# Reading a Basic, Tyrosine-Studded Surface, One Mutation at a Time

How does a small helical protein hold on to a surface that is greasy in one spot, positively charged in the next, and lined with exposed backbone? Oily side chains suit the first feature, acids the second, and hydrogen-bonding groups the third. The difficulty lies in placing each where it belongs.

The target was the cytotoxic translational repressor of a toxin-antitoxin stability system, from the DPANN group. The binder was a 73-residue minibinder. Every structure and every binding effect described here was computed; nothing was measured at the bench.

Target sequence: MYEIILSDKAKKQLKKLQKSVGKRITNSLERLRIRPHSHIKKLVNSPYFSFRVGDHRIILRVNKGKLIIVVINIGPREKVYN

Starting binder sequence: MSKKQKRMIKEAARLIKMLAKKGRRTGDKEELSMVNGFLKALKKAIKYYSSLKEIRKLLNDVENVADVFLNDQ

This is the structural model for those sequences.
């Protein structure tokens, strides 16, 4: 089983979310402990992956050798840039 | 390279520049690492005339990261 580690940034982001949204993300992350690769998409030319939970997207890094998943960033799937 | 491929490369480059600017401002090593990876992929796409499918994957990945990092709270 993979160990799930939240970066300091991800911890702060999770605390800012409404409780119900945070619980949904946490519950979805637990699924990654057993079979992460069936749920995550690898980003081109990088060791990073994306994972969708409802209206949010999670950026994470996977270390297969140590069975560790590091959650890097959590954000809304909202396009606000120009 | 087709007009569609060129348009997608242009958009990916624009978003990568925005991500790079943010990463330099925040000093976040993970953001900068992703930007460097995307920039290398972009350069390869231009140099080797990558297929529409490969360019679309690059743009989609850059957009997915931009959605999270440029909306970062």
């Amino acid at each position: 089983m993979y160990e799930i580690i939240l970066s300091d940034k991800a911890k702060k982001q999770l605390k800012k979310l409404q409780k119900s949204v945070g619980k949904r993300i946490t519950n979805s992350l637990e699924r990654l402990r057993i079979r992460p690769h069936s749920h995550i998409k690898k980003l081109v030319n990088s060791p990073y992956f994306s994972f969708r939970v409802g209206d949010h997207r999670i950026i994470l890094r996977v270390n297969k050798g140590k069975l560790i998943i590091v959650v890097i960033n959590i954000g809304p799937r909202e396009k606000v840039y120009n | 390279m087709s007009k569609k491929q060129k348009r997608m490369i242009k958009e990916a480059a624009r978003l990568i520049k925005m991500l790079a600017k943010k990463g330099r401002r925040t000093g976040d090593k993970e953001e900068l690492s992703m930007v460097n990876g995307f920039l290398k992929a972009l350069k390869k796409a231009i140099k080797y005339y990558s297929s529409l499918k490969e360019i679309r994957k690059l743009l989609n990945d850059v957009e997915n990261v931009a959605d999270v990092f440029l909306n970062d709270q």

On the target, Lys9, Lys41, Lys42, Arg57 and Arg61 supplied positive charge, while Val44, Tyr48, Ile59, Ile72 and Tyr81 offered apolar or aromatic surface. The binder met them with three helices. Each candidate below changed the best design so far and was compared with it.

## 1. K57R

The first mutation replaced Lys57, on the binder's third helix, with arginine. The candidate ranked about level, so the starting design stayed the best so far. Lys57 had hydrogen-bonded to the backbone of target Lys42 and rested against Val44. The binder's new Arg57 kept both contacts but also lay against target Lys41, a like charge. Binder Asp61 gained a salt bridge with that same lysine. The swap preserved charge and the main hydrogen bond, which probably explains the small effect.

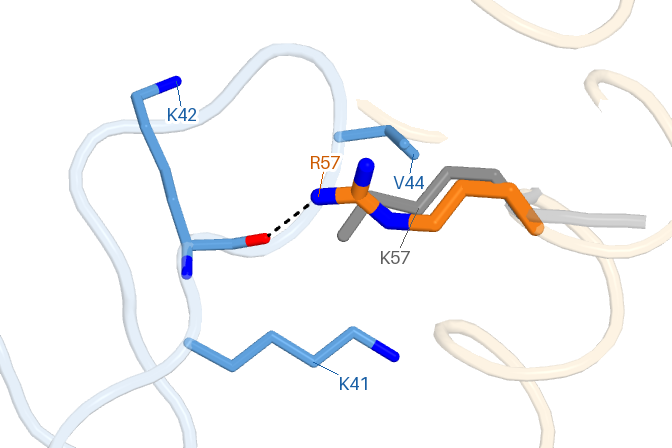
Close-up of K57R, old side chain gray and new one orange, with target residues Lys41, Lys42 and Val44 in blue. Throughout, dashed lines are the polar contacts of just the one model drawn; only those that persist from model to model count as bonds in the text.

## 2. D67V

Next, Asp67 on helix 3 became valine. Computed binding went down sharply, and the mutation was dropped. Asp67 had hydrogen-bonded to the target's Tyr81. The model gave no trustworthy placement for the mutant, so its new contacts cannot be read. A likely reason for the drop is that valine's side chain cannot form a hydrogen bond.

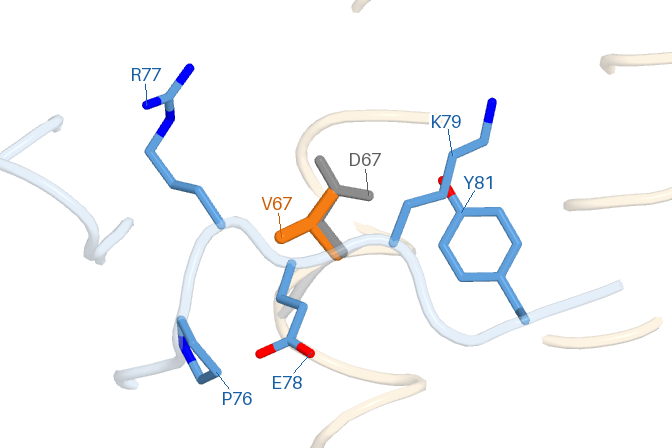
Close-up of D67V, the variant laid onto the earlier design's pose, with target residues Pro76, Arg77, Glu78, Lys79 and Tyr81.

## 3. N71Y

Asn71, near the end of helix 3, was changed to tyrosine. This candidate ranked far lower, and the best design so far was unchanged. The asparagine had touched target Pro76 and Val80 and hydrogen-bonded to the backbone of Glu78. Again the mutant's pose was too uncertain to interpret. Tyrosine is much larger than asparagine, so crowding may have been the trouble, though the contacts cannot confirm it.

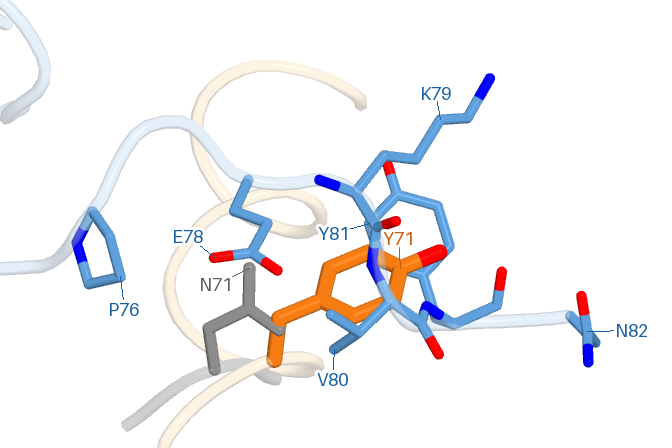
Close-up of N71Y, the variant laid onto the earlier design's pose, with target residues Pro76, Glu78, Lys79, Val80, Tyr81 and Asn82.

## 4. V68N

Here Val68, in the middle of helix 3's contact surface, became asparagine. The mutation was predicted to improve binding by a large margin, and it was carried forward. Val68 had lain against target Arg57, Ile59, Asn73, Ile74 and Gly75. Asn68 touched fewer of these, but hydrogen-bonded to the backbone of Arg57 and to Asn73. The backbone of binder Asn64 also gained a hydrogen bond to Arg57. The gain plausibly came from polar groups finding partners that valine's side chain could not serve.

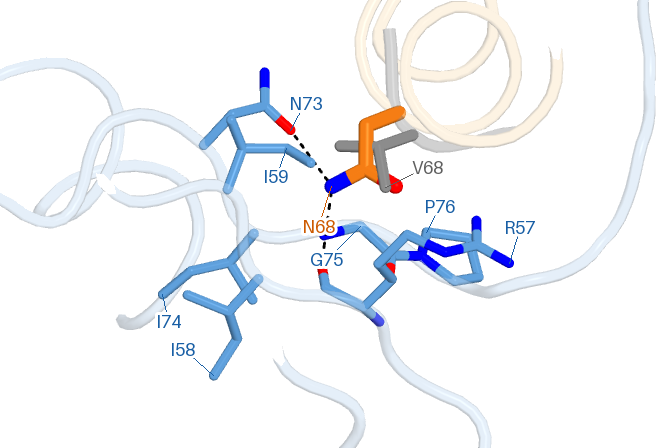
Close-up of V68N, with target residues Arg57, Ile58, Ile59, Asn73, Ile74, Gly75 and Pro76.

## 5. R14V

On helix 1, Arg14 was replaced by valine. The modelled interaction got weaker, and Arg14 was kept. In the best design so far it had made only slight contact with target Asn82; Val14 made no lasting contact at all. Losing so small a contact hardly accounts for the result, and the other contacts offer no fuller explanation.

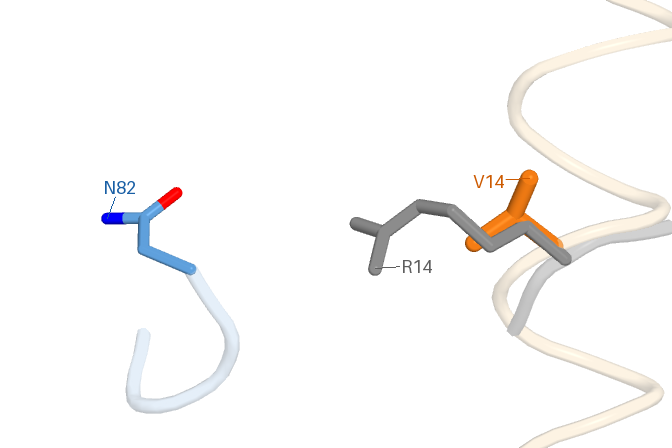
Close-up of R14V, with target residue Asn82.

## 6. E63R

Glu63, on helix 3, was switched to arginine, reversing its charge. The candidate was expected to have greatly reduced affinity, and it was set aside. Glu63 had only grazed the target's Tyr81, and the mutant had no reliable pose, so the contacts do not explain the size of the drop. One possibility is that a new positive charge sat poorly opposite a target already rich in lysine and arginine.

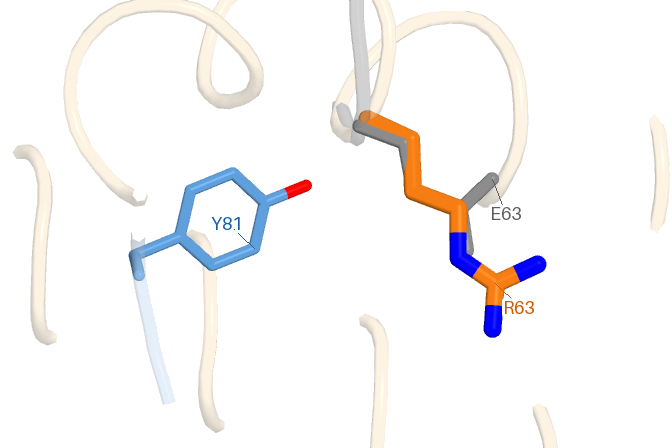
Close-up of E63R, the variant laid onto the earlier design's pose, with target residue Tyr81.

## 7. N68M

This candidate returned to position 68 and put methionine in place of the new asparagine. It ranked far lower, so Asn68 stayed. Met68 still touched target Arg57, Ile59 and Asn73, and added Ile58, but the asparagine's hydrogen bonds disappeared. Elsewhere, binder Glu30 lost its salt bridge with Arg61, Asp67 lost one with Arg57, and Asn64 lost its backbone hydrogen bond to Arg57. More apolar contact apparently did not repay the lost polar pairing.

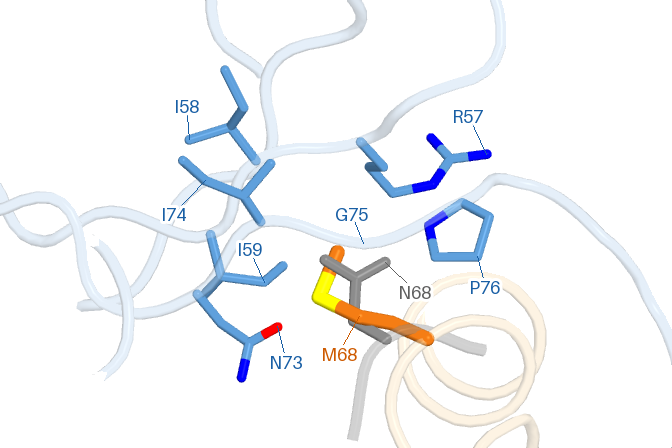
Close-up of N68M, with target residues Arg57, Ile58, Ile59, Asn73, Ile74, Gly75 and Pro76.

## 8. F69M

Next door, Phe69 became methionine. Computed binding held roughly steady, which was not enough to displace the best design so far. Phe69 had pressed against target Ile59 and Asn73, whereas Met69 made only light contact with Asn73. Meanwhile binder Asp28 and Glu31 gained salt bridges with Lys9, and Ser33 gained a hydrogen bond to Tyr48. Those gains may have offset the lost aromatic contact.

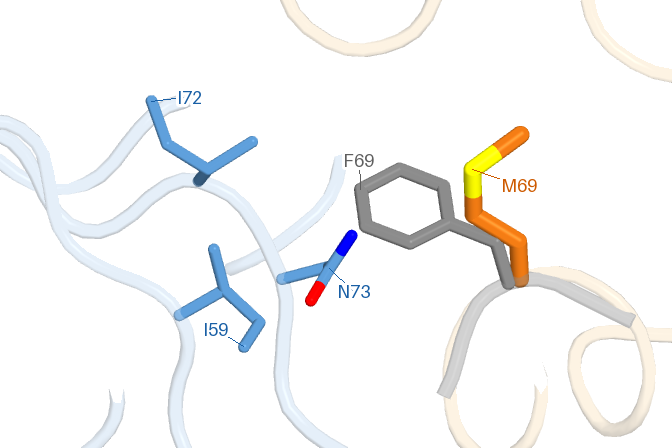
Close-up of F69M, with target residues Ile59, Ile72 and Asn73.

## 9. E30K

On helix 2, Glu30 was exchanged for lysine. The mutation was predicted to impair binding severely and went no further. Glu30 had hydrogen-bonded to target Tyr48, touched Tyr48 and Ile72, and formed a salt bridge with Arg61. The lysine version had no dependable pose. Charge is the likeliest reason: the acid attracted Arg61, while lysine would repel it.

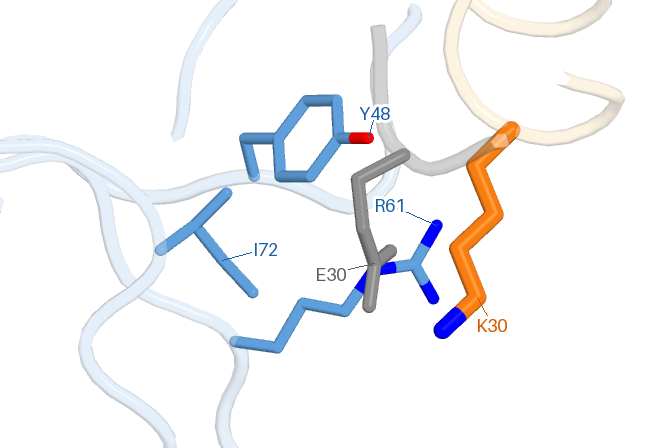
Close-up of E30K, with target residues Tyr48, Arg61 and Ile72.

## 10. D61V

Asp61, on helix 3, was changed to valine. The modelled interaction became much weaker, and the aspartate was retained. It had lain against the target's Leu43 and Val44 and hydrogen-bonded to the backbone of Val44. No credible pose emerged for the mutant. Valine might suit the apolar neighbors, but its side chain cannot replace that hydrogen bond, which probably mattered more.

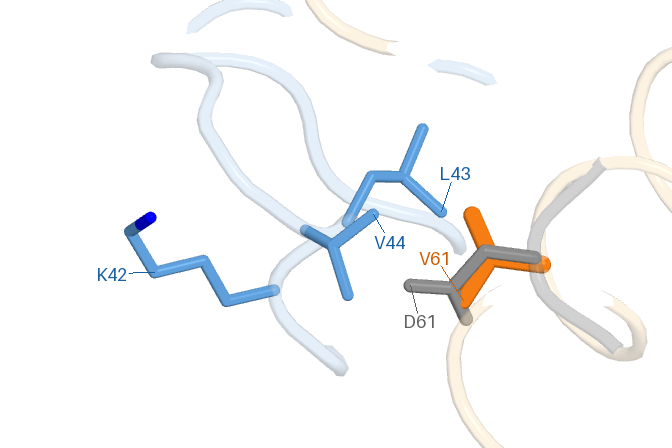
Close-up of D61V, the variant laid onto the earlier design's pose, with target residues Lys42, Leu43 and Val44.

## 11. E30M

Glu30 was tested again, this time as methionine, which removes the charge without reversing it. The candidate ranked lower, though its fall was smaller than the lysine's, and Glu30 stayed. Met30 kept contact with target Tyr48 and Ile72 but lost the hydrogen bond to Tyr48 and the salt bridge with Arg61. Nearby contacts shifted in both directions. The simplest inference is that greasy contact alone could not stand in for the acid.

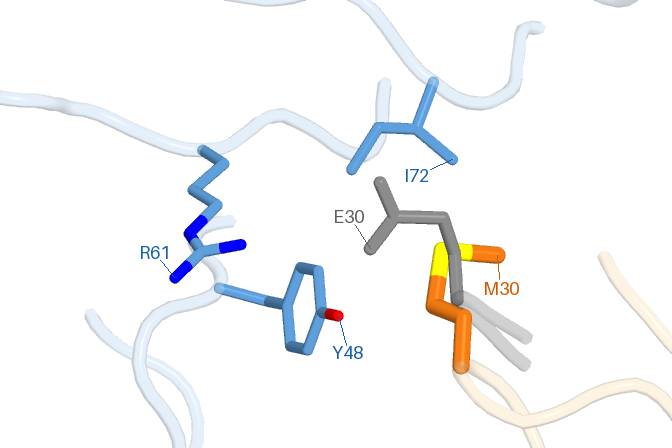
Close-up of E30M, with target residues Tyr48, Arg61 and Ile72.

## 12. G37L

Gly37, on helix 2, became leucine. The mutation was expected to enhance affinity, and it joined V68N in the best design so far. The glycine's backbone had hydrogen-bonded to target Asn45; that bond was lost, and Leu37 instead covered part of Tyr48. Binder Ser33 gained a hydrogen bond to Tyr48, while Asn71 lost its bond to the backbone of Glu78. Glycine has no side chain to offer, so the new apolar contact with the tyrosine is a reasonable source of the gain.

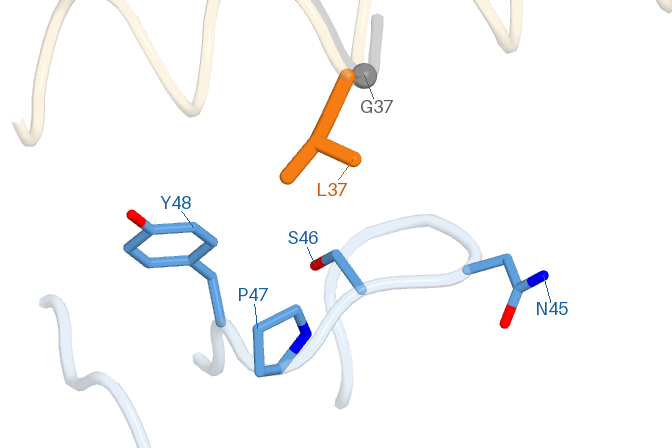
Close-up of G37L, with target residues Asn45, Ser46, Pro47 and Tyr48.

## 13. N68L

Position 68 was revisited with leucine. Computed binding dropped steeply, and the asparagine survived once more. Leu68 touched the target's Arg57, Ile59, Asn73 and Gly75, yet the side-chain hydrogen bonds to Arg57 and Asn73 vanished. Contacts from binder Arg14, Leu15 and Asn64 were lost too. As with methionine, the likely cost was polar groups left without their partner.

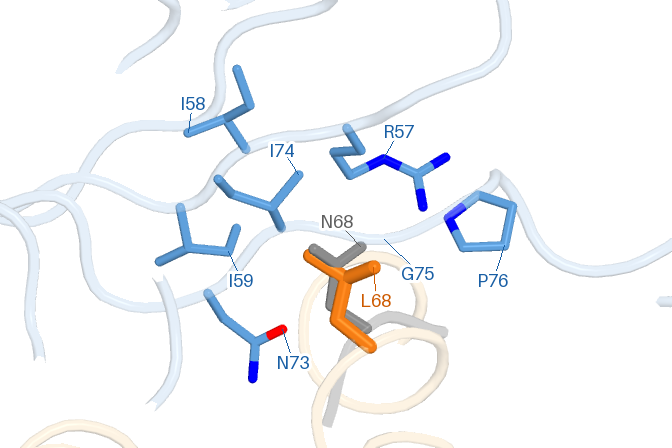
Close-up of N68L, with target residues Arg57, Ile58, Ile59, Asn73, Ile74, Gly75 and Pro76.

## 14. N64E

Asn64, on helix 3, was replaced by glutamate. The candidate came out about even, so the best design so far stood. Asn64 had hydrogen-bonded to target Arg57 through both backbone and side chain. Glu64 gave up those bonds but still touched Arg57, and it gained a salt bridge with Lys41 and a hydrogen bond to Ser50. One set of polar contacts seems to have been traded for another.

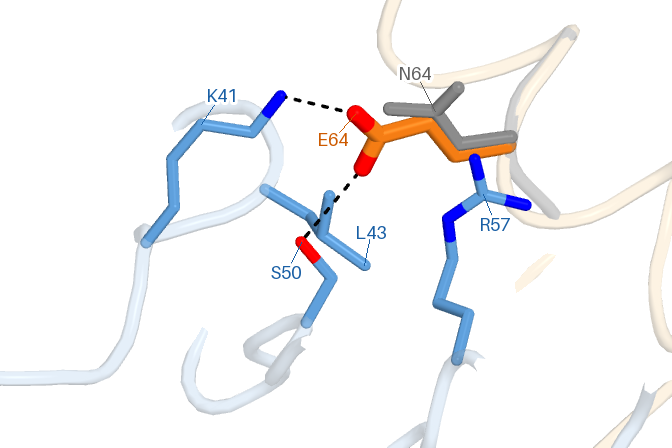
Close-up of N64E, with target residues Lys41, Leu43, Ser50 and Arg57.

## 15. M34Q

On helix 2, Met34 became glutamine. The candidate ranked far lower and was discarded. Met34 had nestled against the target's Tyr48 and Ile59. The glutamine version had no pose firm enough to read. The two side chains are similar in size, so polarity is the probable culprit: glutamine is a poorer match for an apolar setting.

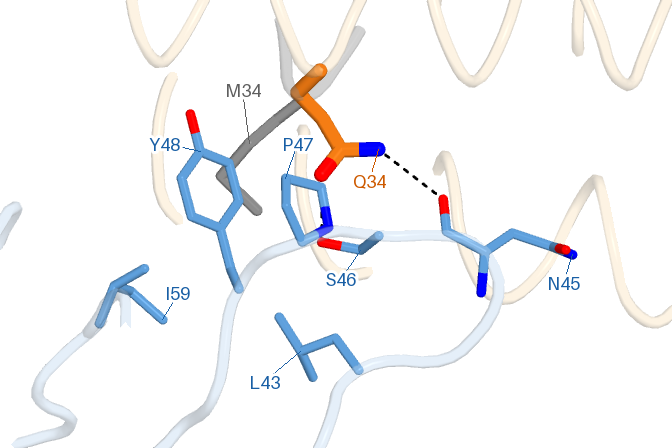
Close-up of M34Q, with target residues Leu43, Asn45, Ser46, Pro47, Tyr48 and Ile59.

## 16. L37R

The recently introduced Leu37 was changed to arginine. This was predicted to weaken binding, and leucine was kept. Arg37 left Tyr48 and lay against target Ser46 and Pro47 instead, while binder Phe69 lost contact with Ile72. Losing the apolar contact with Tyr48 probably hurt, and a further positive charge had little to recommend it on this basic target.

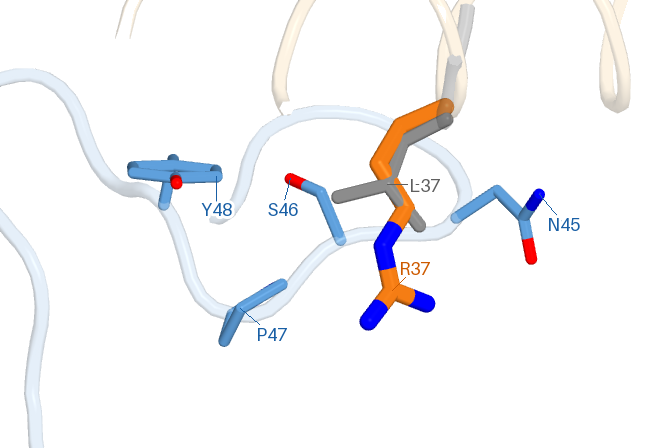
Close-up of L37R, with target residues Asn45, Ser46, Pro47 and Tyr48.

## The design that remained

The overall best was the starting design with V68N/G37L. It ranked far higher than the start, with a confidently predicted interface.

Final binder sequence: MSKKQKRMIKEAARLIKMLAKKGRRTGDKEELSMVNLFLKALKKAIKYYSSLKEIRKLLNDVENVADNFLNDQ

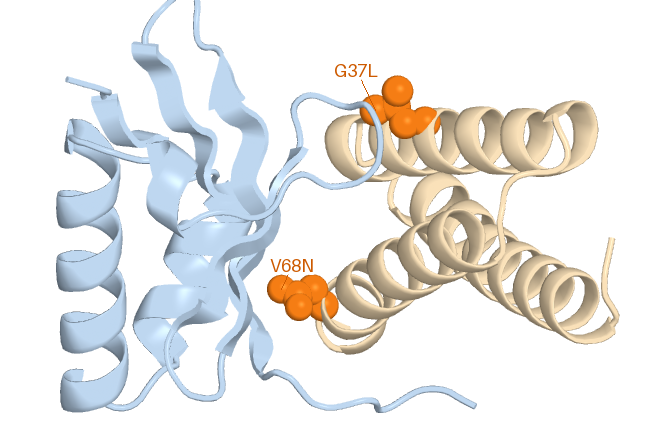
The whole final complex, target pale blue and binder pale orange, with the side chains that differ from the start shown as orange spheres.

## What this target wants from a binder

The predictions favored a third helix that is polar at chosen points. Position 68 was the clearest case: asparagine, able to pair with target Arg57 and Asn73, outranked valine, methionine and leucine. Asp61 and Asp67 each outranked valine, consistent with a need for hydrogen bonds to Val44's backbone and to Tyr81. Asn71 was preferred to the bulkier tyrosine.

On helix 2, position 30 called for an acid facing Arg61 and Tyr48; methionine was worse and lysine worse still. Its neighbors on the same helix wanted the opposite. Met34 outranked glutamine, and Leu37 outranked both glycine and arginine, which suggests apolar side chains around Tyr48.

Some positions were forgiving: 57 accepted lysine or arginine, 64 asparagine or glutamate, and 69 phenylalanine or methionine. Arg14 and Glu63 also seemed worth keeping, for reasons their slight contacts do not reveal.

What to avoid, on these predictions, is greasy residues where the target offers hydrogen-bonding partners, and added positive charge near its lysines and arginines, although K57R shows that an existing positive charge can be tolerated. Whether the final design binds at all remains a question for experiment.